# A nanobody against a roadblock-type dynein light chain

A surface that mixes hydrocarbon with charge poses a double problem: a binder must cover the nonpolar patches closely without stranding the polar groups around them. The roadblock-type dynein light chain of Cryptococcus neoformans var. grubii offered such a site, formed from helix, strands and loops. The binder was a 123-residue nanobody.

Target sequence: MQSAPEVETTLARLSTYRNIRGVMVLTRTRHTADTSNTSDTAVLQTTGTVFEGDGGKRYASAVESIVGGVTKALKECDESDEPKFMRIRTKKHELIITPDDKYVLVVLQDPGQ

Starting nanobody: QVQLQESGGGLVQPGGSLRLSCAASGDFDSIIMVGWYRQAPGHQRELVAVKVLLQKPDYTESVKGRFTISRDNARKMVYLQMNSLKPEDTAVYYCNADSLIPGGSPGDDYDYWGQGTQVTVSS

Folding the sequences together gives this model.
Amino acid sequence: MQSAPEVETTLARLSTYRNIRGVMVLTRTRHTADTSNTSDTAVLQTTGTVFEGDGGKRYASAVESIVGGVTKALKECDESDEPKFMRIRTKKHELIITPDDKYVLVVLQDPGQ
Amino acid sequence: QVQLQESGGGLVQPGGSLRLSCAASGDFDSIIMVGWYRQAPGHQRELVAVKVLLQKPDYTESVKGRFTISRDNARKMVYLQMNSLKPEDTAVYYCNADSLIPGGSPGDDYDYWGQGTQVTVSS
């Protein structure tokens, strides 16, 4: 699942909801050489001004840290487990993170009424 | 709001196939996660298959390779194709969905369930 029509269609559909501030799709894998330590998560596609420019990079970095920390914690309980869906209510927003082998979908939205 | 209704269950011989359908009404497009769970008498409800947006489907080990979950946004349907059925697959199967949009009141669930459909695999 690259910049295929499925990604674009999904982002367009989610962007129709007024409470969604932004949607971001990240790629997880950049390990052509482990000795180089180039494991950065790259932003593949975004919607919403919250994810433009430095905002997008900060959220991508934060999401990478969250997924990594949660994955490590879960594997201490069950080595075969991994996070598939996270919904985090913050002071300002609700952050939804859906990690996969290759991609991470991130949704930032206002909380429900 | 989303309402879910399962269909397609029934009696089938071992080795047979069934396709379960889950019709959704309401705001289907807000659903980011769909799944199938099952519950046999005397057992807890267990996950069978899950599909999160933009993720590969995931399956419990005992059905991997035999069951396929799919989502049809145009028809507002979720399916579970069950092949090579075994007596151990006998259970009530439930459609499940999780939405970006909660119910109408603060604290309402994001999580929706159908009422279930019986699958019986005779030995």

All structures and changes in binding were computed, and none was measured. Numbering runs sequentially along each chain, without an antibody scheme. Every swap was in the binder, and each variant was compared with its parent, the best design up to that point.

1. D27->Y/L53->F altered a CDR1 aspartate that hydrogen-bonded to target Y17 and a CDR2 leucine that lay against target L14 and L105. The change was predicted to hurt binding. Y27 found no lasting partner, and F53 kept L105 but traded L14 for T10. The rings probably fitted less well than the smaller side chains.

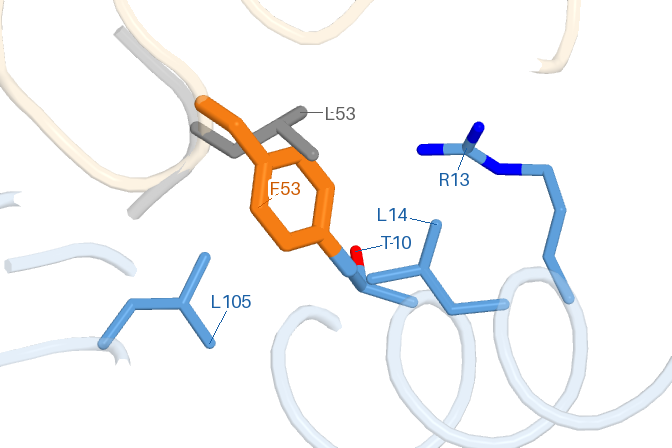
L53->F beside target T10, L14 and L105, with the old side chain gray, the new one orange and target residues blue. Only one of the repeated predictions is pictured each time, with dashes for its possible hydrogen bonds; the discussion ignores those that don't recur across predictions.

2. I101->L/Y110->H changed CDR3, where I101 touched target Y17, and Y110 rested on target R87 and hydrogen-bonded to R89 and E94. The predicted effect on binding was favorable, and this variant became the parent. L101 lay against target E94, Q109 and P111, binder L100 took up Y17, and H110 stayed on R87. Better seating of the loop may have outweighed the lost hydrogen bonds.

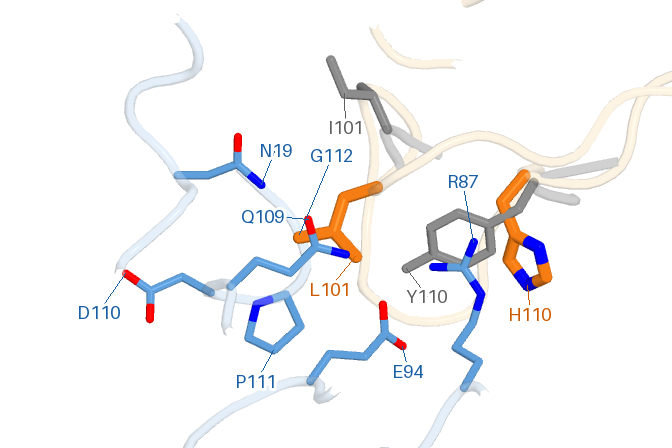
I101->L/Y110->H with target R87, E94, Q109 and P111.

3. D98->N/L100->H replaced a CDR3 aspartate that touched target F85 and formed a salt bridge with R87, along with a leucine against target Y17 and I20. When the pair entered the parent, predicted binding declined sharply. N98 disengaged and H100 moved to F85. Losing a charge pair and a nonpolar contact together was the likely cost.

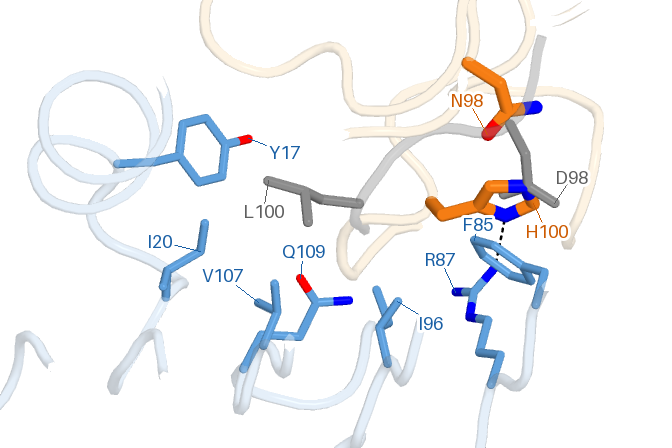
D98->N/L100->H with target Y17, I20, F85 and R87.

4. I32->L/G107->A involved a CDR1 isoleucine against target F85 and I96 and a CDR3 glycine with no regular partner. Were the binder to adopt both, the expected result would be improved binding, so they were carried forward. L32 also reached target L14, A107 stayed free, and binder D108 gained a salt bridge to target R89. Leucine's more distant branch point may have helped it span helix and sheet.

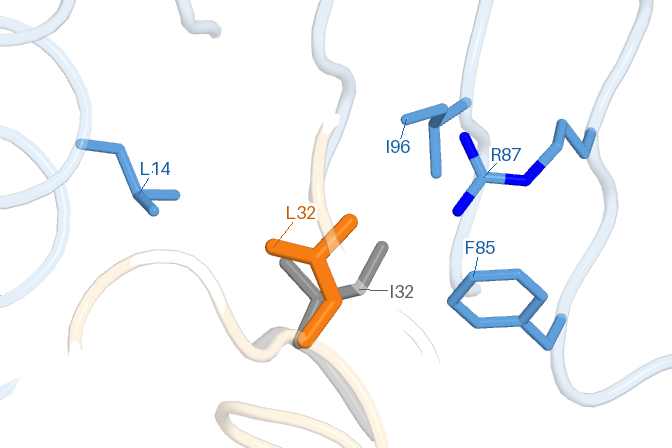
I32->L with target L14, F85 and I96.

5. D27->N/D108->L removed the carboxylates that engaged target Y17 and R89, respectively. The change was predicted to hurt binding badly. The binder shifted, N27 only grazed Y17, L108 had no partner, and binder L32 and L53 both left target L14. The damage apparently spread beyond the polar contacts.

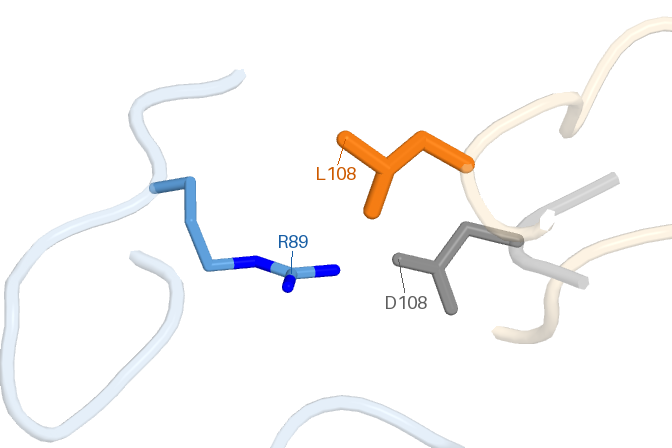
D108->L near target R89, with the old binder superimposed on the new pose.

6. L53->R/L54->W replaced adjacent CDR2 leucines, the first touching target L14 and the second target E6, V7, T10 and L105. The computed effect on binding was strongly detrimental. The nanobody docked differently, with R53 on F85 and W54 among L14, F85, I96 and V107, hydrogen-bonded to Q109. The original site probably could not accommodate the added charge and bulk.

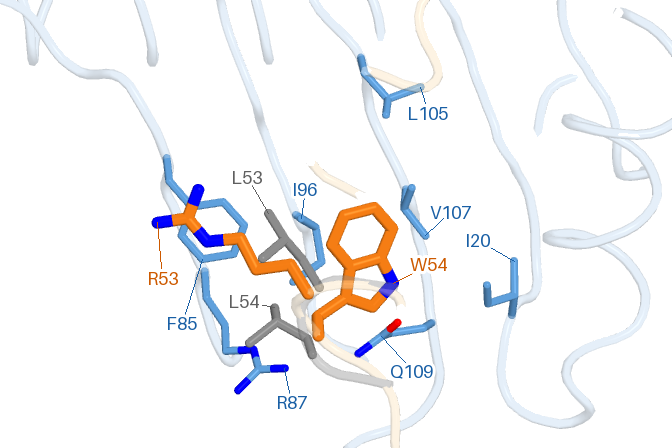
L53->R/L54->W with target F85, I96, V107 and Q109, the old binder superimposed on the new pose.

7. G104->P/D108->Y altered a CDR3 glycine whose backbone hydrogen-bonded to that of target Q113, and the aspartate paired with target R89. With these swaps in the parent, predicted binding declined. Y108 lay against R89, while P104 lost touch with the target. Proline lacks an amide hydrogen and restricts the backbone, either of which could explain the broken bond.

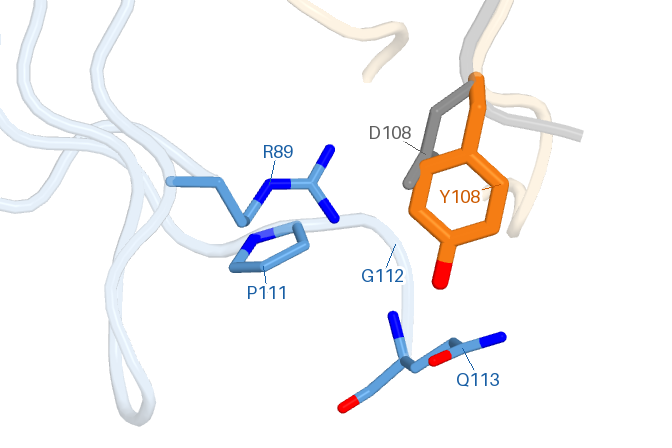
D108->Y with target R89, P111, G112 and Q113.

8. L53->M/S99->H changed the leucine against target L14 and a CDR3 serine whose backbone bonded to target R87. Were the binder to take on both, the predicted result would be a large loss of binding. M53 touched L14 and L105, and H99 kept the backbone bond, so the local contacts explained little. Elsewhere, binder L32 lost target L14 and binder L54 lost target V7, suggesting a looser fit.

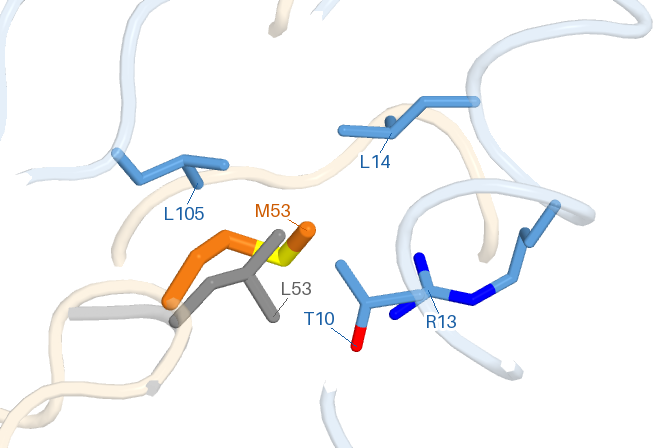
L53->M with target T10, R13, L14 and L105.

9. D58->E/D108->Y replaced aspartates that formed salt bridges with target K84 and R89, respectively. The change was predicted to be about neutral for binding, and the parent was retained. E58 preserved its bridge and Y108 again lay against R89. The R89 charge pair thus seemed dispensable, which pointed to proline as the likelier liability in variant 7.

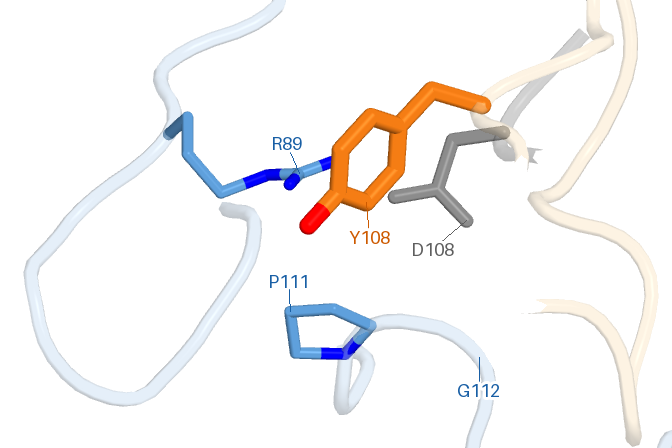
D108->Y with target R89, P111 and G112.

10. Q55->G/P102->G removed a CDR2 glutamine that hydrogen-bonded to target K84 and P99 and touched D100, and a CDR3 proline that brushed target N19. The modelled effect on binding was favorable, making this the new parent. Neither glycine made much contact, but binder K56 gained backbone hydrogen bonds to target K84 and D100, and binder L54 reached target V25. Added room or flexibility may have let CDR2 settle closer.

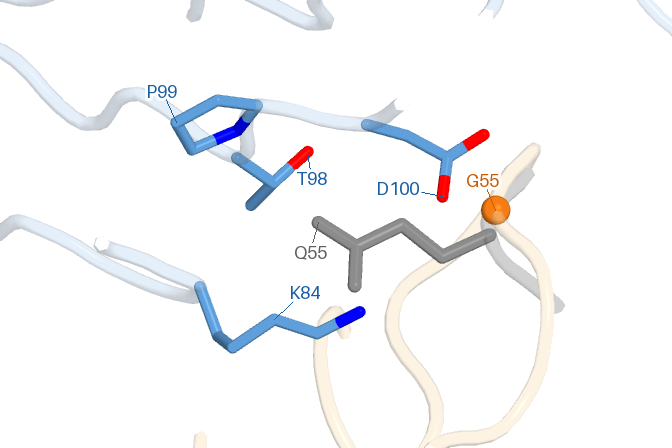
Q55->G with target K84, T98, P99 and D100.

11. D29->A/D98->G trimmed a CDR1 aspartate lying against target R13 and Y17, and the aspartate engaging target F85 and R87. When both were introduced, predicted binding declined. A29 retained only R13, and G98 scarcely reached its partners. The shortened residues probably gave up useful surface as well as the salt bridge.

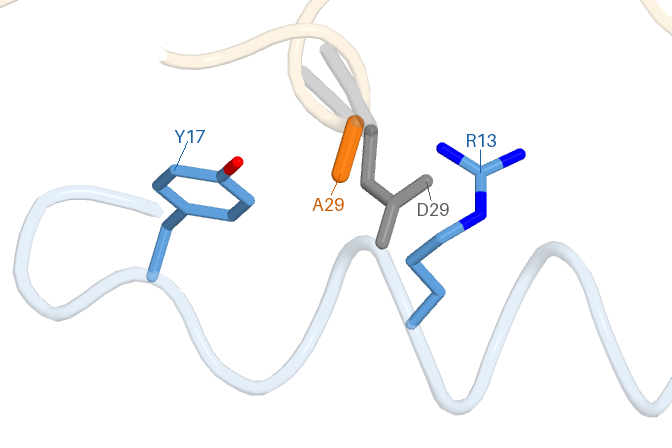
D29->A with target R13 and Y17.

12. L54->Y/D98->M changed the leucine now nestled among target Q2, E6, V7, T10, V25 and Y103, and the aspartate paired with target R87. Were the binder to accept both, the expected result would be a severe loss of binding. No reliable docking emerged. Crowding at 54 and the missing charge at 98 were plausible causes.

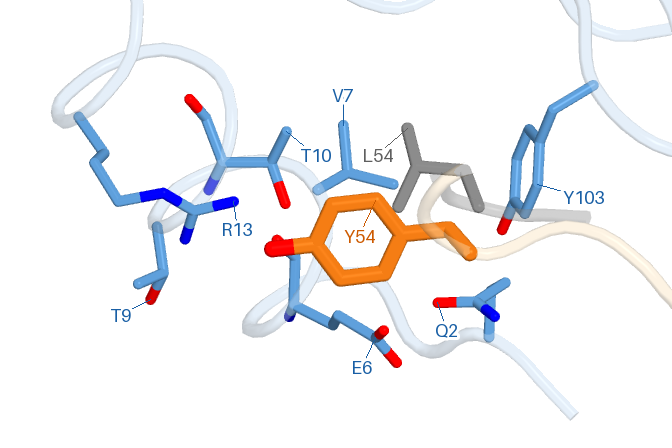
L54->Y with target E6, V7, T10 and Y103, the variant overlaid on the earlier design's pose.

13. L32->F/L54->D altered the leucine spanning target L14, F85 and I96, and the leucine in the V7 and V25 pocket. The change was predicted to hurt binding greatly. In a different binding mode, F32 touched I96 and V107, while D54 paired with R87 close to the like-charged E94. A carboxylate is costly to bury, which may have driven it from the pocket.

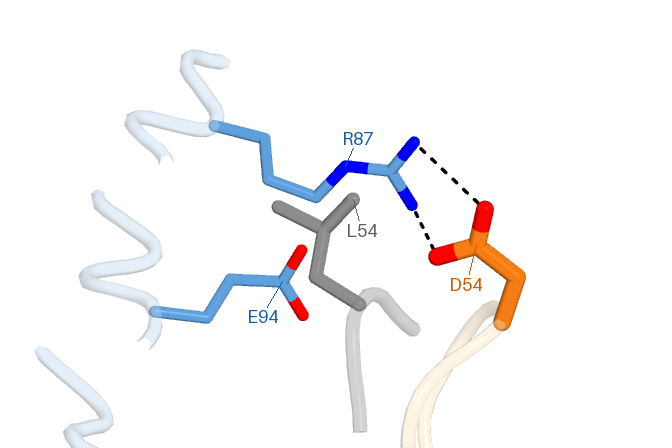
L54->D with target R87 and E94, the old binder superimposed on the new pose.

14. S30->K/L100->N replaced a CDR1 serine that touched and backbone-bonded to target Y17, and a leucine now among target L14, Y17, I20 and V107. The predicted effect on binding was highly detrimental. The model gave no trustworthy arrangement. As in variant 3, a polar residue at 100 probably suited these nonpolar neighbors poorly, although the lysine could have contributed.

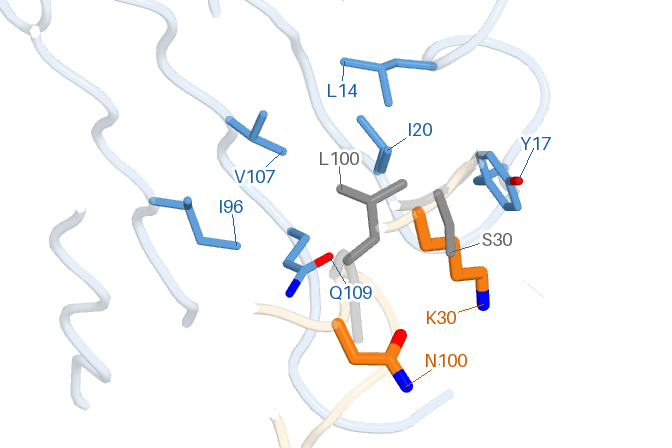
S30->K/L100->N with target L14, Y17, I20 and V107.

15. D29->I/D98->W exchanged the aspartate beside target R13 and Y17 and the one beside target F85 and R87. With both in the parent, computed binding fell steeply. I29 kept its neighbors, and W98 touched F85, R87 and I96 without a salt bridge. Binder L32 lost F85, S99 its bond to R87, and L100 its contact with L14, suggesting that the indole displaced them.

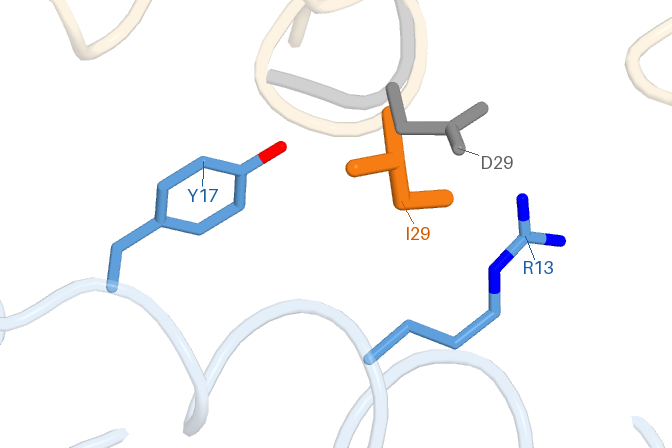
D29->I with target R13 and Y17.

16. L54->P/D98->E changed the pocket leucine by target V7 and V25 and the partner of target R87. Were the binder to carry both, the predicted result would be much weaker binding. E98 kept the salt bridge, but P54 touched only V7 and L105, and binder K56 lost its backbone bonds. Proline probably underfilled the pocket and distorted CDR2.

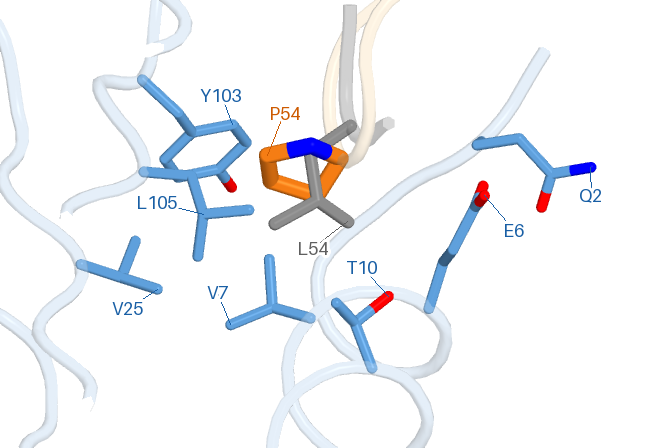
L54->P with target V7, T10, V25 and L105.

17. D27->E/L54->H lengthened the aspartate against target Y17 and replaced the leucine by target V7, V25 and Y103. The change was predicted to hurt binding severely. The complex could not be modelled with confidence. A flat, polar imidazole was probably a poor substitute for branched hydrocarbon, though its effect was not isolated.

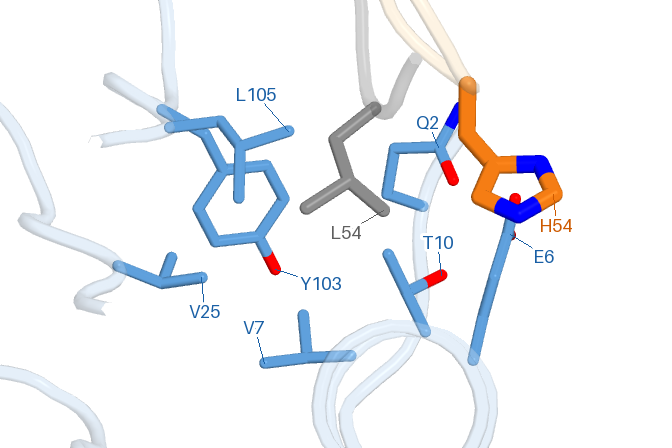
L54->H with target V7, T10, V25 and Y103, the variant overlaid on the earlier design's pose.

18. L53->R/K56->G replaced the leucine against target L14 and L105, and a lysine with backbone bonds to target K84 and D100 and a salt bridge to D101. The expected effect on binding was strongly detrimental. The binder's placement was uncertain. The swaps presumably forced charge onto a nonpolar patch while removing it from an acidic loop.

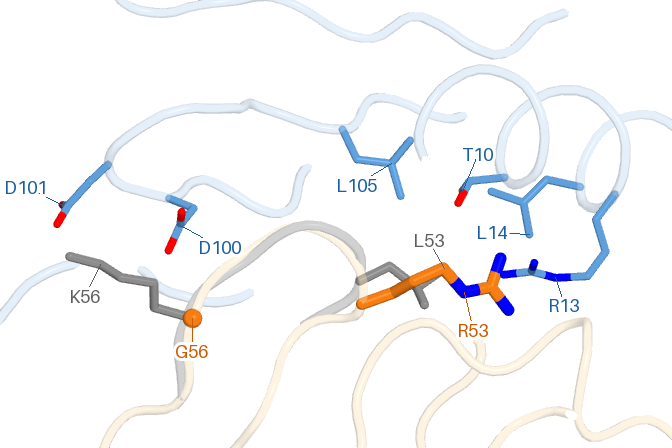
L53->R/K56->G with target L14, D100, D101 and L105, the variant overlaid on the earlier design's pose.

19. G55->N/S99->Y enlarged the glycine that skimmed target Q2 and D100 and the serine backbone-bonded to target R87. When both were introduced, predicted binding dropped markedly. Y99 kept its bond, and N55 hydrogen-bonded to the backbone of K84 and P99, much as glutamine had. However, binder L32 lost target L14, L54 lost V25, and K56 lost K84. The new bonds apparently could not repay the poorer fit.

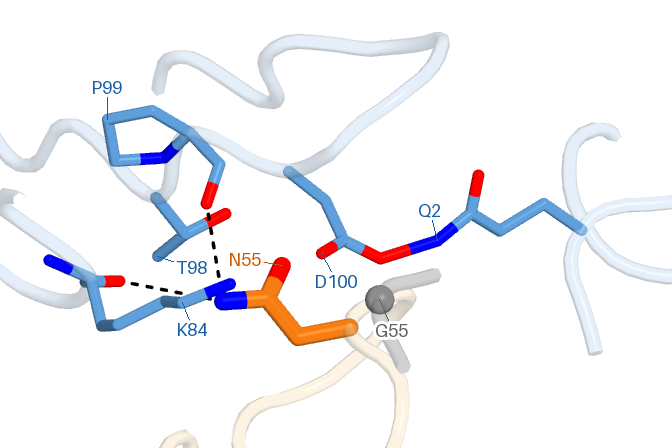
G55->N with target K84, P99 and D100.

The best design was variant 10, carrying I32->L/Q55->G/I101->L/P102->G/G107->A/Y110->H. It was predicted to bind far better than the starting nanobody, with a confidently modelled interface.

Final nanobody: QVQLQESGGGLVQPGGSLRLSCAASGDFDSILMVGWYRQAPGHQRELVAVKVLLGKPDYTESVKGRFTISRDNARKMVYLQMNSLKPEDTAVYYCNADSLLGGGSPADDHDYWGQGTQVTVSS

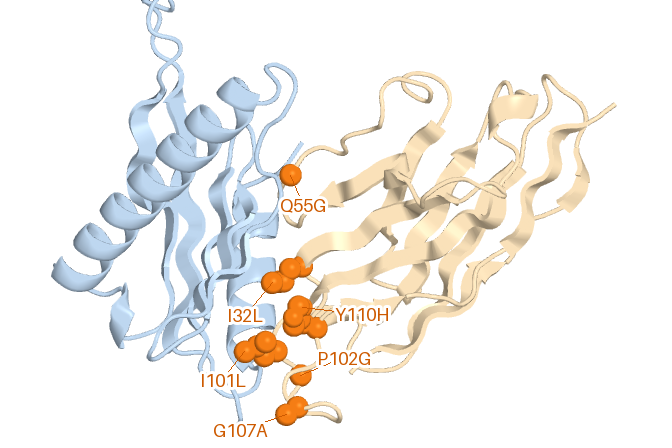
The final complex, with the target pale blue, the binder pale orange and side chains that differ from the start as orange spheres.

Because swaps came in pairs, preferences at single positions remained inferences. The predictions favored leucines at the heart of the interface: binder L32, L53 and L100 around target L14, L54 in the pocket by target V7 and V25, and L101 against target Q109 and P111. Around them, they favored an acid at binder 98 for target R87, lysine at 56 for target D101, and small polar residues at 27, 29 and 30 against target Y17. Glycine at 55 and serine at 99 appeared to leave room for a close fit, whereas 108 tolerated tyrosine.

The predictions disfavored rings or polar groups in place of the central leucines, loss of the charge at 98, bulk at 99, and proline at 54 or 104. Above all, they favored preserving close nonpolar fit over adding hydrogen bonds at its expense.